User: The target is a response regulator transcription factor from Methylomicrobium lacus, possibly just one domain of it.

Target sequence: MDNECIVFLVDDNEVIRDSLSLSLRLAGFTIETYASGPDFLNAYGEYRPGCLLIDLHMPRMNGLEVQQELNRRNIQMPIIFMTGYGTAQDATASLKAGAVDFLIKPISGSILYARIHDALSQVCPTHTVPARRLQRK

Starting nanobody, numbered sequentially: QVQLQESGGGLVQPGGSLRLSCAASGSTIKDKEAGWYRQAPGKQREPVAISPSEDFSLYAEPVKGRFTISRDNAQNKVYLQMNSLKPEDTAVYYCWLLDWRRRTRSWGQGTQVTVSS

Backbone model:
Amino acid sequence: MDNECIVFLVDDNEVIRDSLSLSLRLAGFTIETYASGPDFLNAYGEYRPGCLLIDLHMPRMNGLEVQQELNRRNIQMPIIFMTGYGTAQDATASLKAGAVDFLIKPISGSILYARIHDALSQVCPTHTVPARRLQRK
Amino acid sequence: QVQLQESGGGLVQPGGSLRLSCAASGSTIKDKEAGWYRQAPGKQREPVAISPSEDFSLYAEPVKGRFTISRDNAQNKVYLQMNSLKPEDTAVYYCWLLDWRRRTRSWGQGTQVTVSS
């Protein structure tokens, strides 16, 4: 029916970005990837429904600074932080600033996809979230 | 440092089955993403299956319902069960392992799978 709802993935590490992008596409999500916060912010000019999946620790502009800029632009986008290294202070700051979730890598795929599904449902309530396959061992 | 060795490839008739194994050394597979790519002659590598975590699996469309990725953390191995094989499945199959903390991916040397009558 539609795939207008986009997962925006921002991570400065090519290996992580490629792997997450591939796994999310195989799960049925529509993905756009960016290597930096500025690249994402420059490309995102007008509102497009979706959610932001963003690494916290990036050079030049970290994930919290990207969140602050979206807030300054009055852009209401669900934000999920992912990080290999995070503190309780980082999680508190991000959630207090309006992020919908803060996840520490490695993340169970079933948890990650459920959180993305929930985030997308906030902005795409009348369209189907991309189908995904969940398997338990 | 991390070394991956595939095995289990070979020649099989259409409709047959093979089980590929990928033994890891120098790192555990627990808490890492694992997967399989394949490369047919004259083509680019393409994804086959991904295990982003030990309780979750994803498949490329051409293999859904026929292939199953699995793990044995105790033996430090990743498997690919391939059923209902078709000539189009002929390729070298590579396993890989992604370490989220080190942000690195390691590849195996590959194992040949040939499906022909």

Advisor: All structures and binding effects here come from computation, not experiment.

User: The first design makes three replacements in the binder: glutamate 33 to tyrosine, tryptophan 100 to methionine and arginine 103 to glutamate. What do the old residues touch, and what happens?

Advisor: On the target, Glu33 hydrogen-bonds to Ser19, Trp100 lies against Ile16, Leu20, Lys105 and Pro106, and Arg103 meets Asn13 and Ile16. The design is predicted to bind more tightly and becomes the current lead.

Tyr33 rests on the target's Leu20 and Ser23, and Met100 keeps Ile16 and Lys105. Glu103 hydrogen-bonds to the target's Asn13 and forms a salt bridge with its Lys105, despite the like charges of Asp11 and Asp55 nearby. The binder's Arg105 also pairs with the target's Asp18. Better charge matching may help, but no single replacement can take the credit.

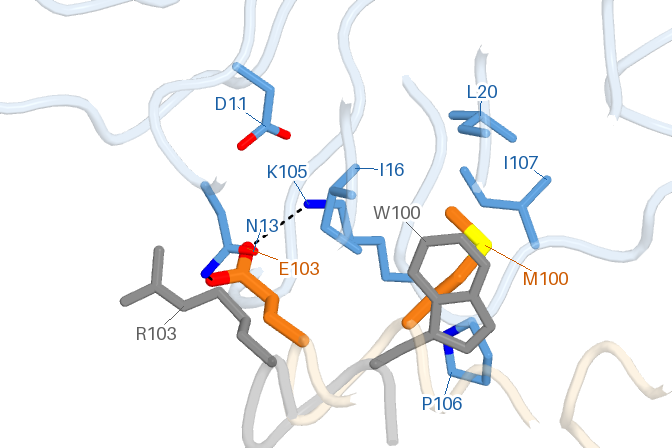
Arginine 103 to glutamate and tryptophan 100 to methionine near the target's Asn13, Ile16 and Lys105, with old side chains gray, new ones orange and target residues blue. Throughout, dashed lines are the polar contacts of just the one model drawn; only those that persist from model to model count as bonds in the text.

User: What about glutamate 54 to proline? This CDR2 residue only grazes the target's Lys137.

Advisor: Predicted affinity is about the same, so the current lead stays. Pro54 has no lasting target contact, and the position probably contributes little.

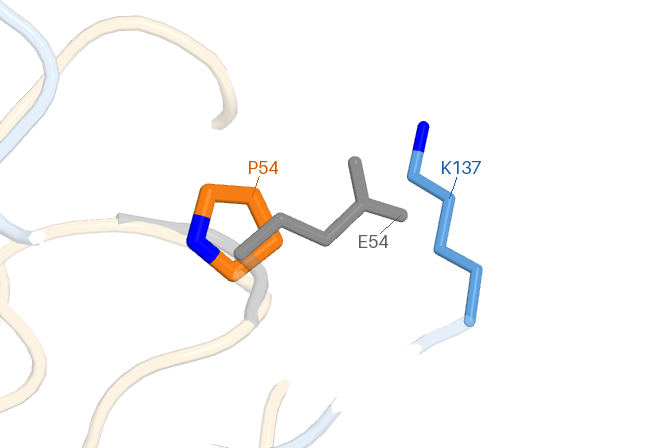
Glutamate 54 to proline, with the target's Lys137.

User: Leu58, also in CDR2, sits against the target's Ser23, Leu26, Ala27 and Tyr113. How does leucine 58 to phenylalanine fare?

Advisor: It is expected to be a much weaker binder and is dropped. Phe58 trades the target's Ser23 for Arg133, and the salt bridge from the binder's Arg105 to Asp18 disappears. The ring may be too bulky here, shifting the nanobody on the target.

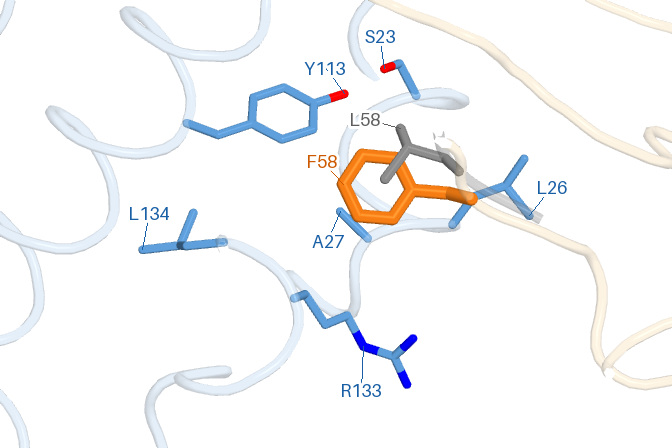
Leucine 58 to phenylalanine among the target's Ser23, Leu26, Ala27, Tyr113 and Arg133.

User: And leucine 58 to valine, together with tyrosine 59 to phenylalanine? Tyr59 touches the target's Gln135.

Advisor: Expected affinity hardly moves, and the current lead is kept. Val58 holds only the target's Leu26 and Ala27, while Phe59 just brushes Leu26. Position 58 seems to tolerate a smaller aliphatic side chain better than a ring.

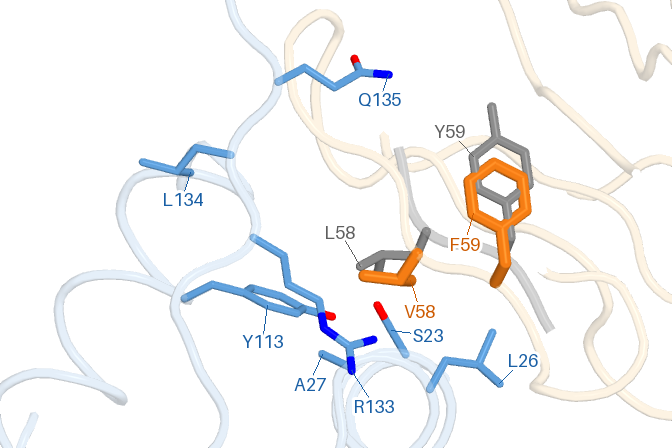
Leucine 58 to valine and tyrosine 59 to phenylalanine, with the target's Leu26, Ala27, Tyr113 and Gln135.

User: What does tyrosine 59 to glutamate do to that Gln135 contact, and to binding?

Advisor: By the model, binding is about as likely as before, so the replacement is not kept. Glu59 makes no stable contact, though the binder's Pro47 reaches the target's Leu22 and Met100 adds Leu20 and Ile107. Tyr59's hold on Gln135 appears dispensable.

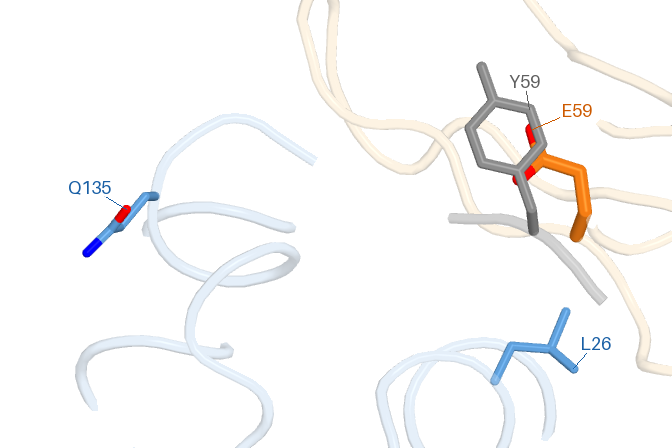
Tyrosine 59 to glutamate beside the target's Leu26 and Gln135.

User: Next come tyrosine 33 to phenylalanine, leucine 58 to tyrosine and arginine 105 to histidine.

Advisor: In the current lead, Tyr33 touches the target's Leu20 and Ser23, Leu58 covers the patch around Leu26, and Arg105 meets Val15 and pairs with Asp18. The combination is expected to reduce affinity sharply and is discarded.

Phe33 adds the target's Gly109 and Tyr113, Tyr58 loses Ser23, and His105 swaps the salt bridge for a hydrogen bond to Ser19. Another ring at 58 and the lost charge pair are both plausible causes.

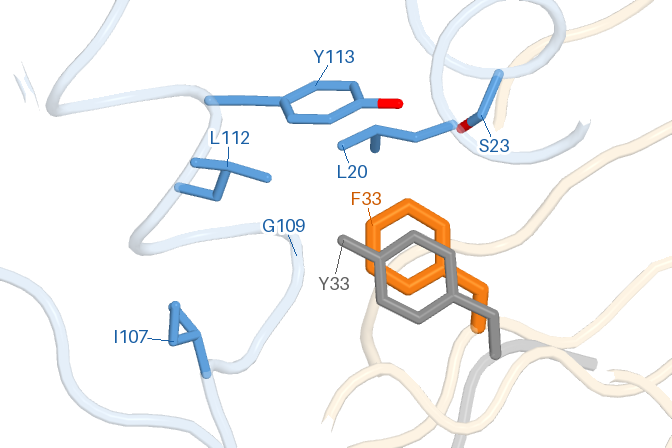
Tyrosine 33 to phenylalanine, with the target's Leu20, Ser23, Gly109 and Tyr113.

User: Starting from those same contacts, how about tyrosine 33 to threonine with leucine 58 to phenylalanine?

Advisor: This design is far less likely to bind, by the model, and the current lead stands. No reliable bound structure emerges. Phe58 is already costly alone, so Thr33 cannot be judged separately.

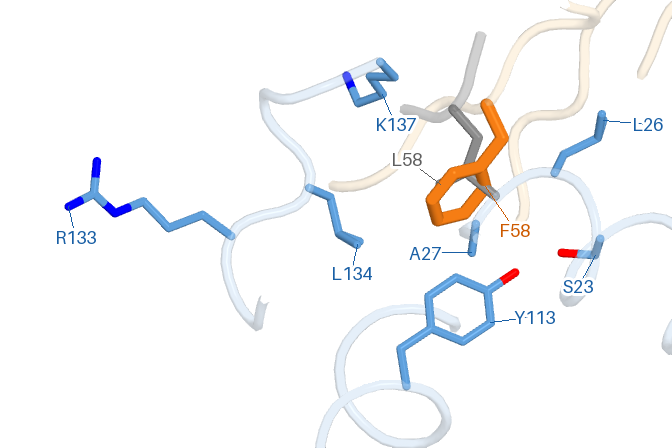
Leucine 58 to phenylalanine near the target's Leu26, Ala27 and Tyr113.

User: Thr104 in CDR3 makes only glancing contact with the target's Val15. What comes of threonine 104 to valine?

Advisor: Predicted binding is essentially unchanged, and Thr104 stays. Valine skims Val15 just as lightly, probably too lightly for its hydrophobicity to matter. The binder's Pro47 and Ile50 pick up the target's Leu22, without evident benefit.

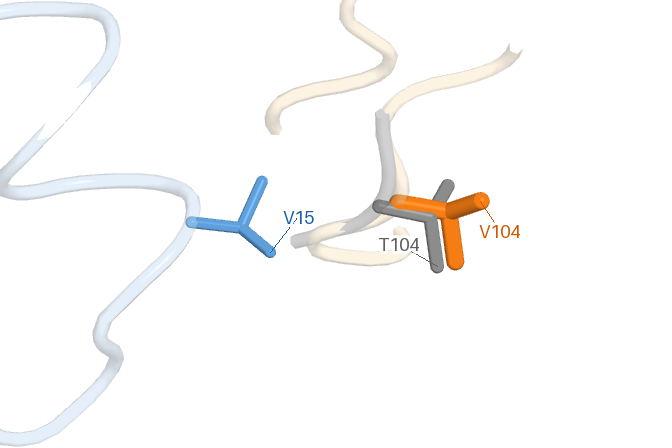
Threonine 104 to valine beside the target's Val15.

User: Pro52 rests on the target's Tyr113, and Leu98 on its Ser19. What about proline 52 to leucine with leucine 98 to phenylalanine?

Advisor: The pair is expected to enhance affinity, making this the current lead. Leu52 lies against the target's Gly109, and Phe98 spreads across Val15, Ile16, Ser19 and Leu20. The binder's Tyr33 also gains Gly109, and Met100 gains Ile107. A broad ring plausibly suits that largely hydrophobic helix face, although neither replacement is tested alone.

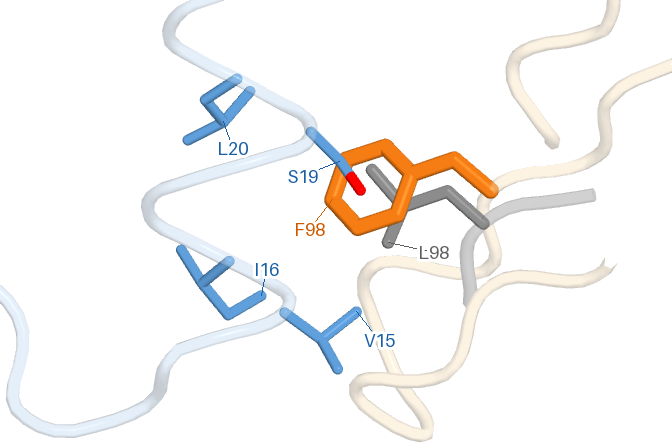
Leucine 98 to phenylalanine against the target's Val15, Ile16, Ser19 and Leu20.

User: Now consider isoleucine 50 to tyrosine, serine 53 to isoleucine and glutamate 103 to lysine.

Advisor: Ile50 touches the target's Ser23 and Leu26, Ser53 has no consistent partner, and Glu103 bonds with Asn13 and Lys105. The design is predicted to bind much more weakly, so none of this carries forward.

Tyr50 adds the target's Leu22, and Ile53 reaches Ser108. Lys103 finds a salt bridge with the target's Asp12 but puts positive charge beside Lys105. The binder's Tyr33 also loses Gly109, and Pro47 loses Leu26. Repulsion at 103 or crowding at 50 could be responsible.

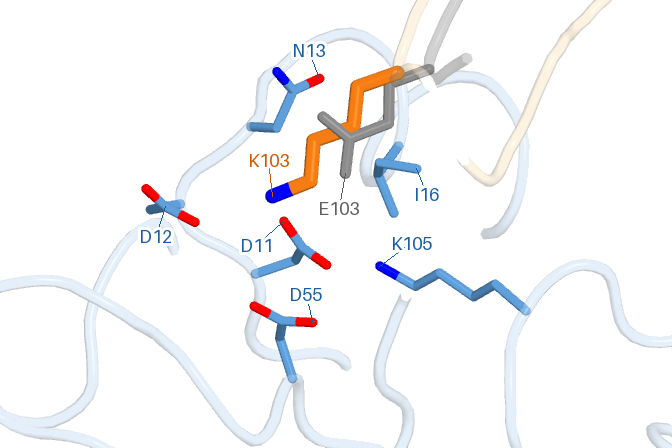
Glutamate 103 to lysine among the target's Asp11, Asp12, Asn13 and Lys105.

User: And isoleucine 50 to leucine alone, at that spot against the target's Ser23 and Leu26?

Advisor: It is expected to be a stronger binder and takes over as the current lead. Leu50 has the same partners, while the binder's Tyr33 gains the target's Ser108 and Leu52 gains Ser23. Leucine branches farther from the backbone, which may let its neighbors settle more snugly.

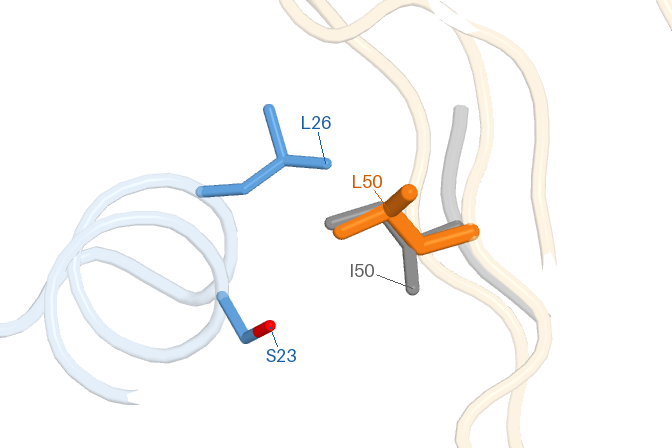
Isoleucine 50 to leucine, with the target's Ser23 and Leu26.

User: Met100 now lies along the target's Lys105, Pro106 and Ile107. What follows from methionine 100 to alanine?

Advisor: A large loss of affinity is predicted, and Met100 stays. The model finds no convincing bound arrangement. Alanine is probably too short to cover that loop.

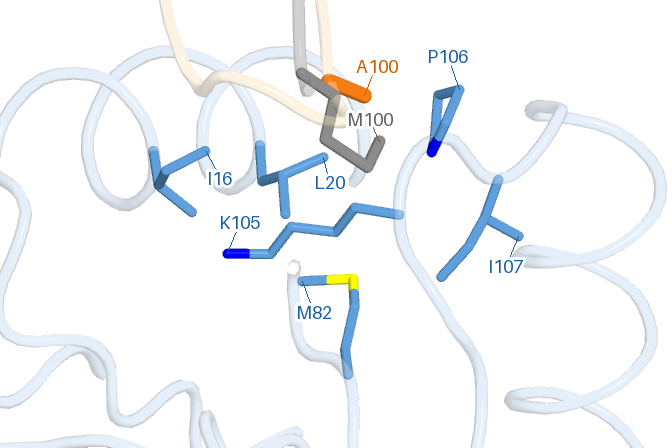
Methionine 100 to alanine, overlaid on the earlier design's pose, near the target's Lys105, Pro106 and Ile107.

User: What about methionine 100 to arginine, facing the same loop?

Advisor: By the model, binding becomes far less likely, leaving the current lead in place. Again there is no trustworthy pose. Arginine has the length, but it would bring positive charge to a mostly nonpolar site beside the target's Lys105. Both reach and hydrophobicity seem to matter.

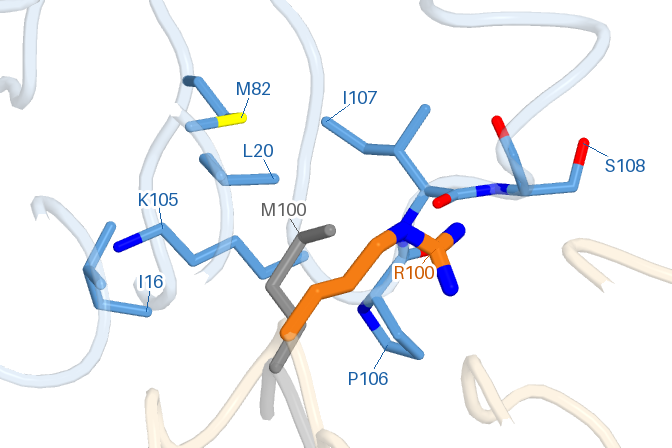
Methionine 100 to arginine, overlaid on the earlier design's pose, with the target's Ile16, Leu20, Lys105 and Ile107.

User: How about lysine 30 to serine, leucine 52 to proline and serine 53 to aspartate?

Advisor: Lys30 has no regular target contact. Leu52 touches the target's Ser23 and Gly109, with a backbone hydrogen bond to the latter, and Ser53 grazes Ser108 through Ser110. The design is predicted to bind about as tightly, and the current lead remains.

Ser30 stays out of contact, and Pro52 meets the target's Gly109 and Tyr113 without the backbone bond. Asp53 hydrogen-bonds to Gly109 and Ser110, while the binder's Tyr33 and Phe56 lose Gly109. The gains and losses may cancel.

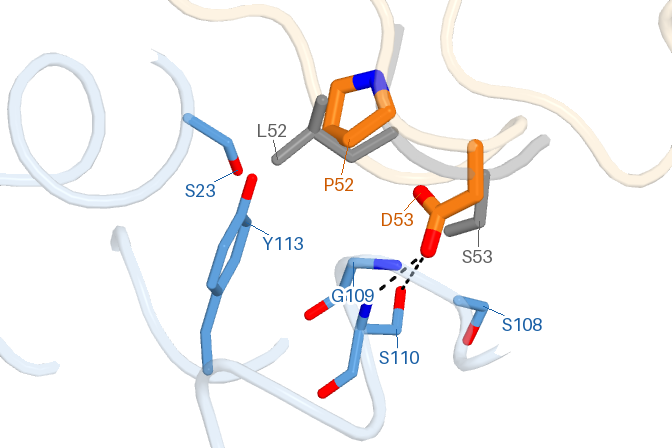
Serine 53 to aspartate and leucine 52 to proline, with the target's Ser108, Gly109, Ser110 and Tyr113.

User: And tyrosine 33 to asparagine with leucine 58 to isoleucine?

Advisor: Tyr33 now lies against the target's Leu20, Ser108 and Gly109 and hydrogen-bonds to the backbone of Ile107. Leu58 touches Leu26, Ala27 and Arg133. The design is expected to be a far weaker binder and is set aside, with no dependable pose to inspect. Since position 58 earlier tolerates valine, losing the ring at 33 is the likelier cause, though this is not isolated.

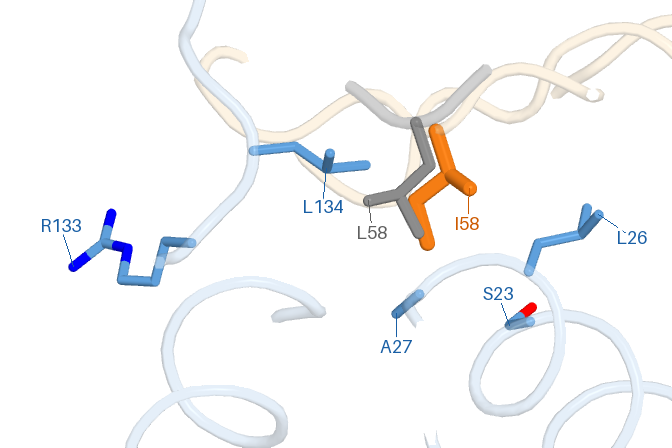
Leucine 58 to isoleucine near the target's Leu26, Ala27 and Arg133.

User: Which design is best overall?

Advisor: The current lead, which carries Tyr33, Leu50, Leu52, Phe98, Met100 and Glu103. It is predicted to bind much more tightly than the starting nanobody, with a confidently modelled interface.

Final sequence: QVQLQESGGGLVQPGGSLRLSCAASGSTIKDKYAGWYRQAPGKQREPVALSLSEDFSLYAEPVKGRFTISRDNAQNKVYLQMNSLKPEDTAVYYCWLFDMRRETRSWGQGTQVTVSS

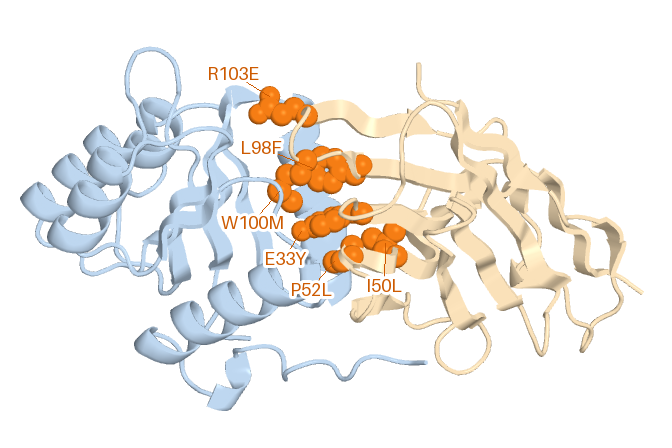
The whole final complex, with the target pale blue, the binder pale orange and side chains that differ from the start as orange spheres.

User: What does this target want from a binder?

Advisor: The predictions favor hydrophobic coverage of the target's helix from Val15 to Ala27 and its stretch from Lys105 to Tyr113. In CDR3, that means a long nonpolar side chain such as Met100 on the loop, and probably a ring such as Phe98 on the helix. Tyr33 in CDR1 spans the two surfaces. In CDR2, leucine is preferred over isoleucine at 50, a modest aliphatic residue suits 58, and Phe56 covers the target's Gly109 and Tyr113.

The favored designs also pair the binder's Glu103 with the target's Lys105, and the binder's Arg105 with the target's Asp18. Binder positions 54, 59 and 104 appear tolerant. The predictions argue against rings at 58 and against alanine or arginine at 100. Less certainly, since these appear only in combinations, they disfavor small polar residues at 33, tyrosine at 50, positive charge at 103 and losing the charge at 105.